User: What chemical problem does this site on RecX, a regulatory protein from a Bacteroidales bacterium, pose for a minibinder?

Target sequence: MILNRALTLEKAIQRAQFLCARQERCSYDIMVKLQQWQIPTKDIEKIIANLLENNFINNERYANMFARDKSRFNKWGPIKIAQALRAKRIPEIIIKESIGGLELKEDDCALIYILNKKASSIKAKSPSDLKAKLIRFGVSRGFEYGRVIEIINKYYGEIFE

Starting design: MRDDRETERDRYQKIVQQLASAGYAGMSPSELQQKLDEIFRRSSSSSDDDDDIELFERFLRRR

The two are predicted to dock like this:
Amino acid sequence: MILNRALTLEKAIQRAQFLCARQERCSYDIMVKLQQWQIPTKDIEKIIANLLENNFINNERYANMFARDKSRFNKWGPIKIAQALRAKRIPEIIIKESIGGLELKEDDCALIYILNKKASSIKAKSPSDLKAKLIRFGVSRGFEYGRVIEIINKYYGEIFE
Amino acid sequence: MRDDRETERDRYQKIVQQLASAGYAGMSPSELQQKLDEIFRRSSSSSDDDDDIELFERFLRRR
Repeated sequence: MILNRALTLEKAIQRAQFLCARQERCSYDIMVKLQQWQIPTKDIEKIIANLLENNFINNERYANMFARDKSRFNKWGPIKIAQALRAKRIPEIIIKESIGGLELKEDDCALIYILNKKASSIKAKSPSDLKAKLIRFGVSRGFEYGRVIEIINKYYGEIFE
Repeated sequence: MRDDRETERDRYQKIVQQLASAGYAGMSPSELQQKLDEIFRRSSSSSDDDDDIELFERFLRRR
């Protein structure tokens, strides 16, 4: 294939800055885009440094927004959020801080919401079958097993006893 | 009530200022910002980065 439009370093920076201005991005997501554009590794490092230096990207800012959005709009639990942030190579210290900002109140609201909704639609053979299905569902959404049990006991304890 | 849109607006304004400093199409920063806003208006759920880049680059090539 004849390439008559090789992407220059300056053009790649411009595209990356534009993407970051349109939507918050982390450094890993930009690196993947630059690889897809076939930018040499040496230039990728320069582009990422430019974006960081000029505050177009900031992994702490990204992680805080990501965790809040996934919890609030997608009802993800902290384990699922952490797994997604790890896949984006966000440092564990930043992940813990971002999730710690949610744990007290936003986490409870999301878990209660999805369990109430699921409970109203489950076909269960017995109360113990219902409990097992709710536990599995809550854990599958990224909530800790112990936390799911606490919420179930709080809202559905009379049904299971 | 805190909103990350002011941070997004700040990054967007940096791009507009860089383009105006390069003398892009003879536009002032406010004219450039208005044109870019029209191109990307109401895009809250943007579907494809490559489409957005293509549209942006077409705008940059027009005179």

Reply: The mostly helical site mixes greasy side chains, such as F18, L19 and F56, with charged ones, such as R15, R22 and E24. A binder must cover the former without leaving the latter buried and unpaired. All structures and outcomes here come from a prediction model, so real binding may differ.

User: What do the binder substitutions F40->E and E57->K do?

Reply: The candidate ranks lower and has no reliable pose. Binder F40 lies against target F18 and R22, and E57 pairs with target R15. Losing a ring or facing arginine with lysine could each be costly.

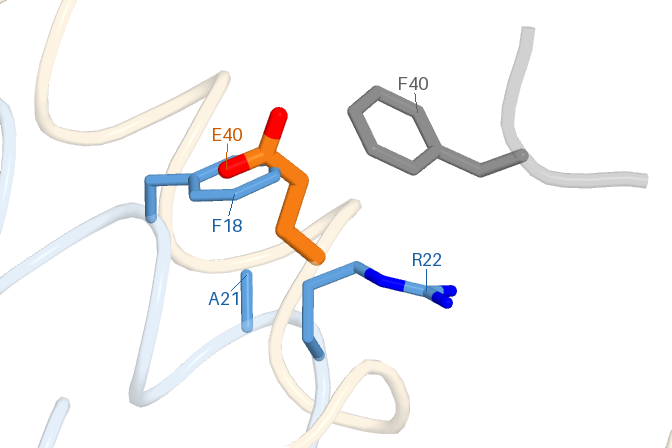
F40->E on the earlier pose near target F18, A21 and R22, with the old side chain gray, the new orange and the target blue. Here and below, any dashes link polar atoms that lie close in one sampled model; the text goes by what most predictions agree on, which may be fewer bonds.

User: And L19->R with F40->Q?

Reply: Predicted affinity is lower, and the placement is uncertain. Binder L19 has no stable contact to lose, so removing the F40 ring is again suspect, though the added charge may matter.

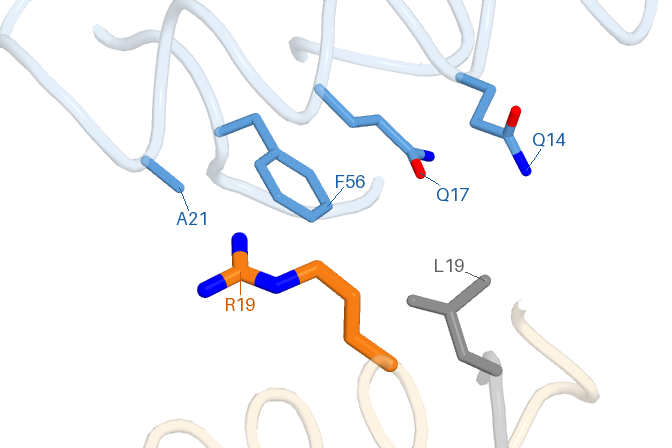
L19->R on the earlier pose, with target Q14, Q17, A21 and F56.

User: What about Q18->N with E57->D?

Reply: The ranking is about level, so the starting design stays. Both substitutions shorten a side chain while keeping its chemistry. Binder Q18 only grazes target Q17, but without a dependable pose, the new contacts are unknown.

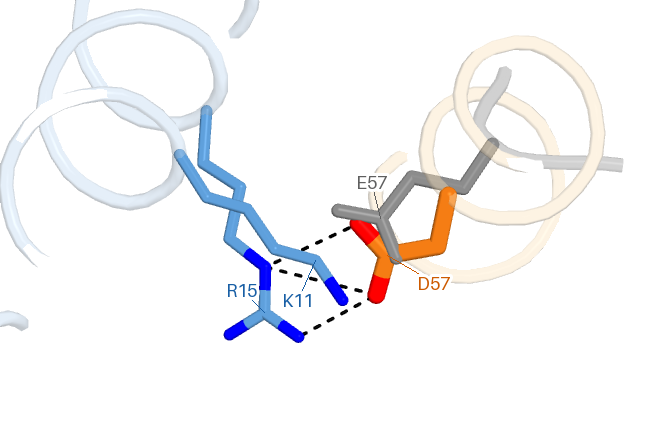
E57->D with target K11 and R15.

User: How about E8->R, Q18->E and D49->E?

Reply: This candidate is less likely to bind, by the model, and its pose is unresolved. Binder D49 forms salt bridges with target R25 and K33, which a longer acid might fit poorly. The charge changes at the lightly engaged positions 8 and 18 could also contribute.

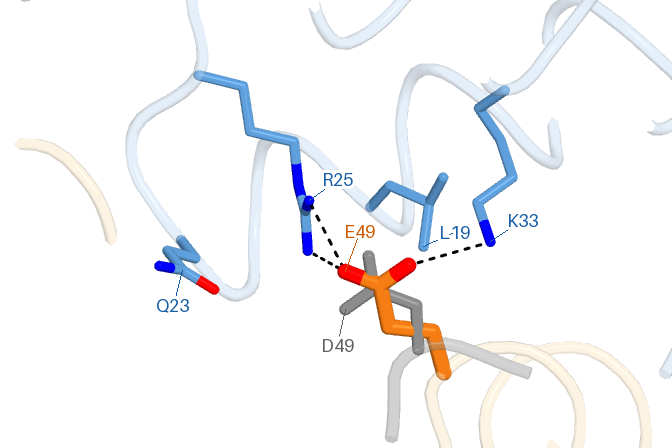
D49->E with target L19, Q23, R25 and K33.

User: What does F56->Y do alone?

Reply: It is predicted to stabilize the complex, and the candidate becomes the working design. Both binder rings rest on target F18, while binder I53 loses its contact there. The hydroxyl may suit a partly exposed edge, but no new contact explains the gain.

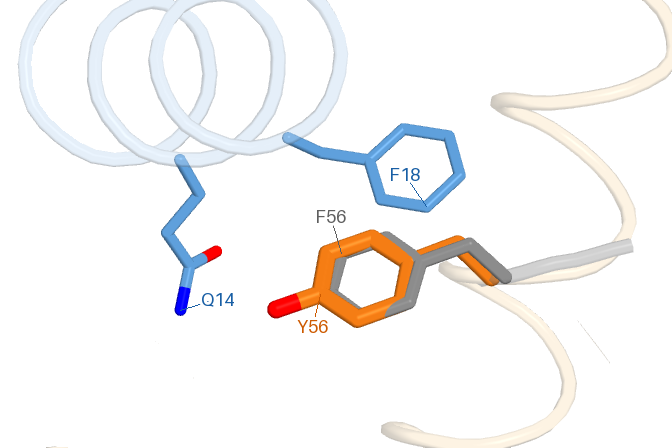
F56->Y with target Q14 and F18.

User: And E6->P?

Reply: The ranking hardly moves, and the proline is not kept. Neither residue holds a target contact. Binder K14 gains packing against target N54 while binder D4 loses its salt bridge to target R68, changes that may offset each other.

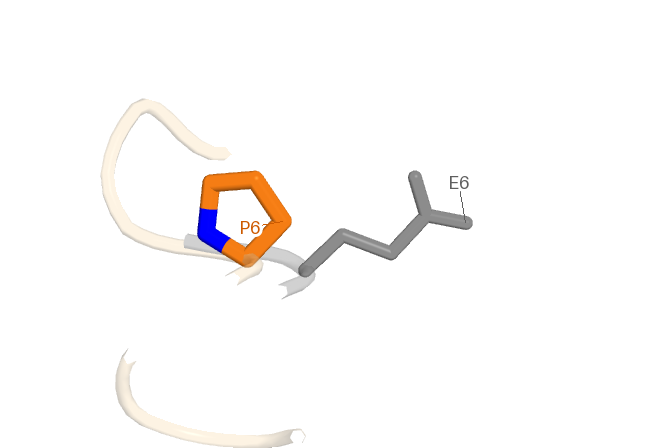
E6->P, with no target residue near enough to draw.

User: What happens with Y12->F, Q18->E and E57->L?

Reply: Predicted affinity is far lower, with no trustworthy pose. Leucine cannot replace the salt bridge from binder E57 to target R15. Binder Y12 and Q18 only brush the target, though their substitutions may share the blame.

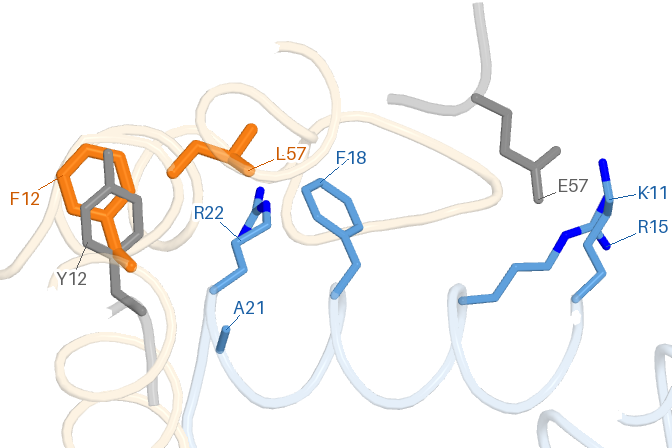
E57->L and Y12->F on the earlier pose, with target K11, R15, F18, A21 and R22.

User: What about D3->P with D52->A?

Reply: The candidate ranks far higher and becomes the working design. Binder D3 has no stable contact, whereas P3 makes backbone hydrogen bonds with target N55 and R61. Binder A52 gives up aspartate's salt bridge to target R22 and packs against both F18 and R22. That arginine now pairs with binder D49 and makes a backbone hydrogen bond with binder S46. Alanine plausibly suits a helix beside an aromatic ring better than a charge does, but either substitution could drive the gain.

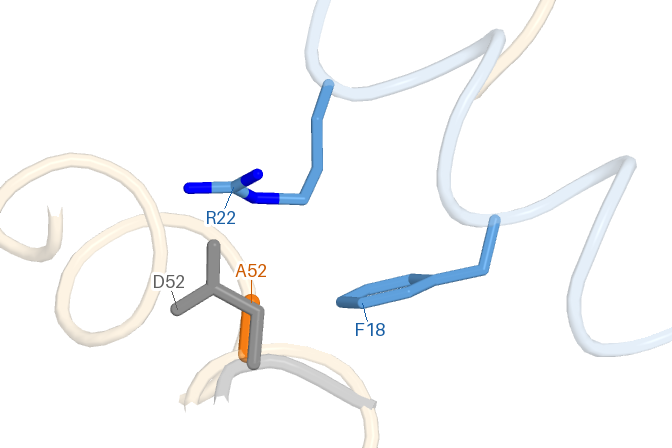
D52->A with target F18 and R22.

User: And R5->S with E57->D?

Reply: The pair is predicted to destabilize the complex. Binder position 5 loses a glancing contact with target R61, while D57 keeps the salt bridge to target R15 but loses glutamate's packing against it. Reach may matter here, although the earlier candidate with D57 ranks about level.

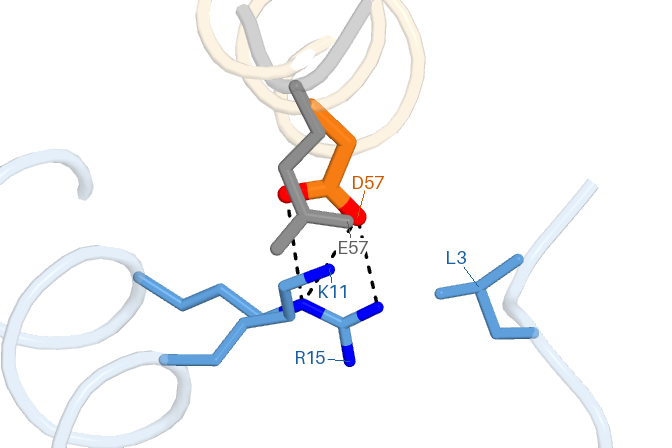
E57->D with target L3, K11 and R15.

User: How do D10->R, R11->I and Q18->H fare?

Reply: By the model, binding is far less likely. Binder I11 still packs against target C20, A21 and F56, but lacks arginine's hydrogen bond to the C20 backbone and its salt bridge to E24. Those losses are the likeliest cause, since binder R10 and H18 only skim the surface.

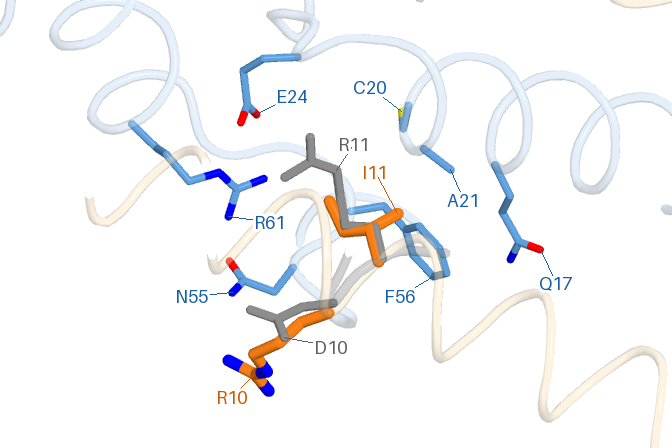
R11->I and D10->R with target Q17, C20, A21, E24, N55, F56 and R61.

User: What about E8->W, K14->L and Q18->Y?

Reply: The candidate ranks far lower. Binder W8 loses glutamate's contact with target Q23. Binder L14 packs against target N55 and F56 but cannot make lysine's hydrogen bond to the N54 backbone, and binder Y18 leans on target Q17. The added hydrophobic surface apparently fails to replace the polar contacts.

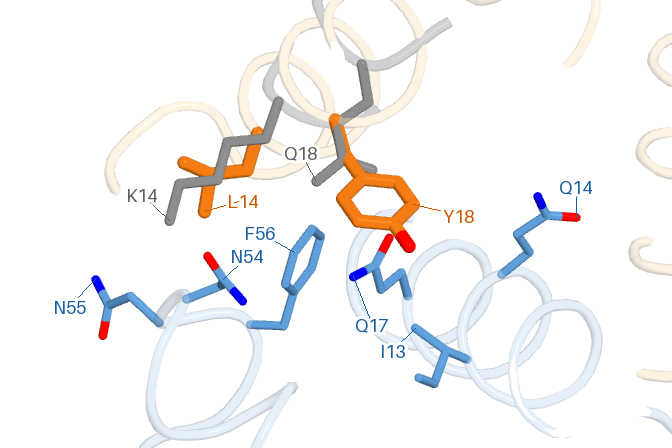
K14->L and Q18->Y with target I13, Q14, Q17, N54, N55 and F56.

User: And E6->L, I15->F and Y56->S?

Reply: Together they are predicted to destabilize the complex greatly. Binder L6 loses the hydrogen bond that E6 now makes with target N55, and S56 offers target F18 much less surface than a ring. Binder F15 reaches more residues than isoleucine but may crowd its neighbours, as binder R11 loses packing against target C20 and A21, and binder K14 loses its hydrogen bond.

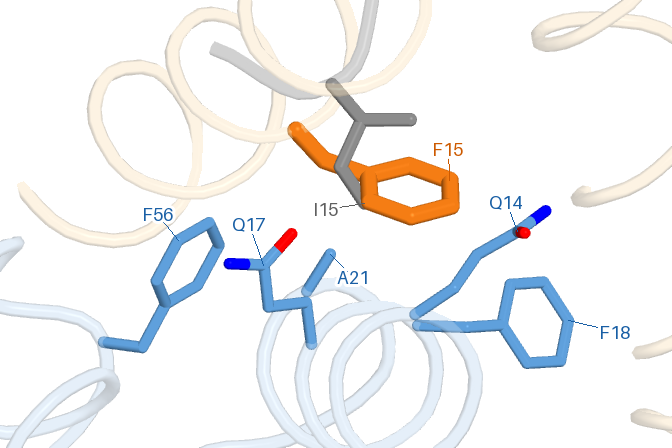
I15->F with target Q14, Q17, F18, A21 and F56.

User: What do R5->S, T7->M and K14->R do?

Reply: Predicted affinity is higher, making this the working design. The pose shifts, and binder R14 hydrogen-bonds to the backbone of target N55, where lysine uses N54, despite the nearby positive charge of target R61. Binder D4 gains a salt bridge to target R72. Binder S5 and M7 have no lasting contacts, which points toward R14 without isolating it.

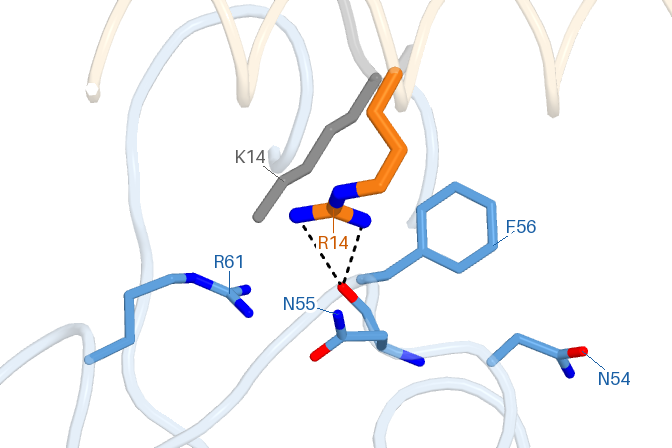
K14->R, with the old binder laid onto the new pose, near target N54, N55, F56 and R61.

User: How about R11->V, Y12->R and R14->K?

Reply: This candidate ranks far lower, and the pose moves. Binder R12 adds a hydrogen bond to the backbone of target A21, and binder K14 returns to target N54. Binder V11 packs against the target but loses the hydrogen bond to its C20 backbone. As with isoleucine, packing alone seems insufficient there, though other substitutions accompany both.

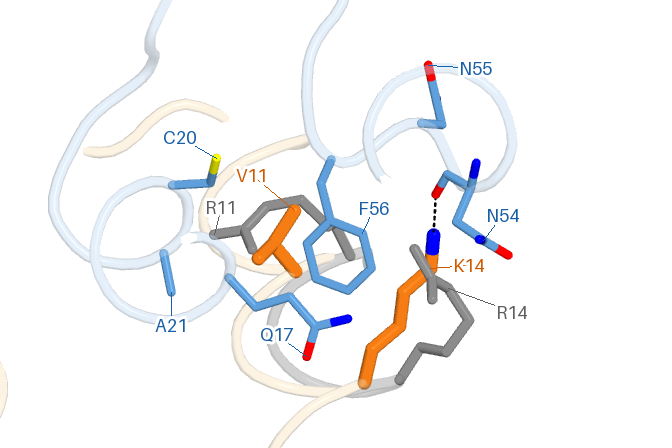
R11->V and R14->K, with the old binder laid onto the new pose, near target Q17, C20, A21, N54, N55 and F56.

User: And L19->F with S47->A?

Reply: The model makes binding far less likely. Binder F19 extends leucine's contact with target Q17 to A21 and F56, while position 47 grazes target R22 either way. Binder D4 loses its salt bridge to target R72. The ring may disturb the fit, or alanine may alter the loop, but the contacts do not settle it.

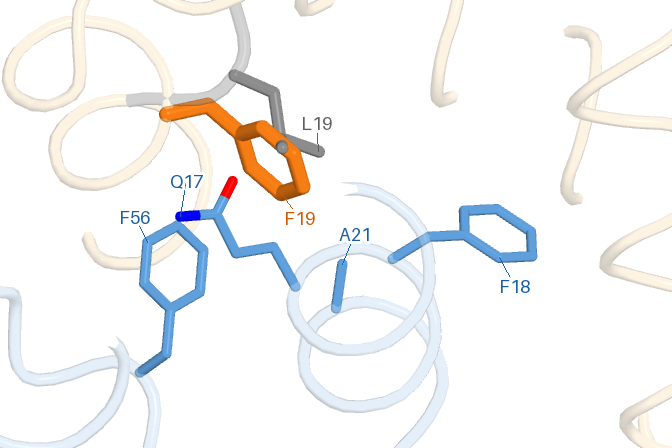
L19->F with target Q17, F18, A21 and F56.

User: What does F40->Y do alone?

Reply: It is predicted to destabilize the complex severely, leaving no credible pose. Binder F40 nestles among target F18, A21 and R22, where a hydroxyl probably finds neither room nor a partner. Glutamate and glutamine here also appear in lower-ranking candidates, consistent with a need for a nonpolar side chain.

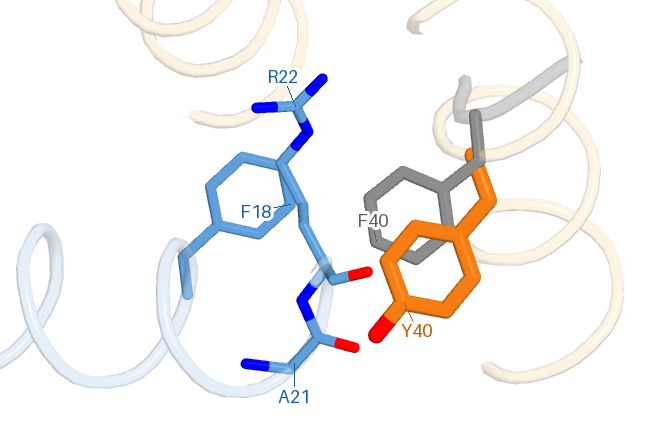
F40->Y with target F18, A21 and R22.

User: Which design is best overall?

Reply: The working design carrying D3->P, R5->S, T7->M, K14->R, D52->A and F56->Y ranks far higher than the start, and its interface is confidently predicted.

Final design: MRPDSEMERDRYQRIVQQLASAGYAGMSPSELQQKLDEIFRRSSSSSDDDDAIELYERFLRRR

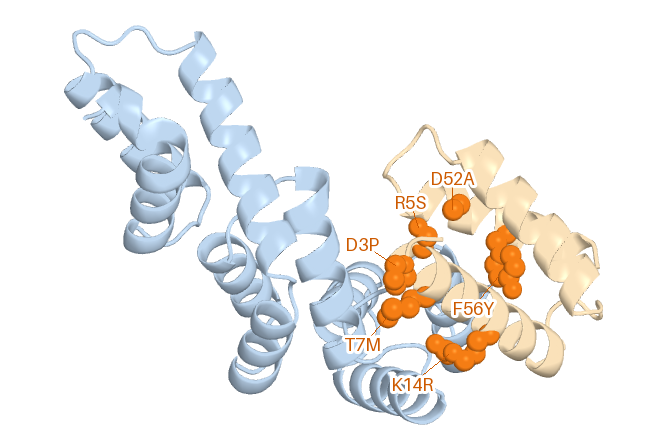
The whole final complex, with the target pale blue, the binder pale orange and side chains that differ from the start as orange spheres.

User: So what does this target want from a binder?

Reply: The predictions favor a largely nonpolar cradle around target F18, built from binder L36, I39, F40, A52, I53 and Y56. Single substitutions give the clearest evidence: phenylalanine is preferred to tyrosine at binder position 40, and the reverse holds at 56.

Around that core, with less certainty, they favor acids at binder positions 49 and 57, facing target R22, R25, K33 and R15. On the first helix, they favor arginines at 11 and 14 that reach the target backbone, with I15 and L19 supplying moderately sized packing groups.

They argue against polar groups at binder position 40, removing the acid at 57, purely greasy side chains at 11 or 14, and rings at 15 or 19, even when those touch more of the target.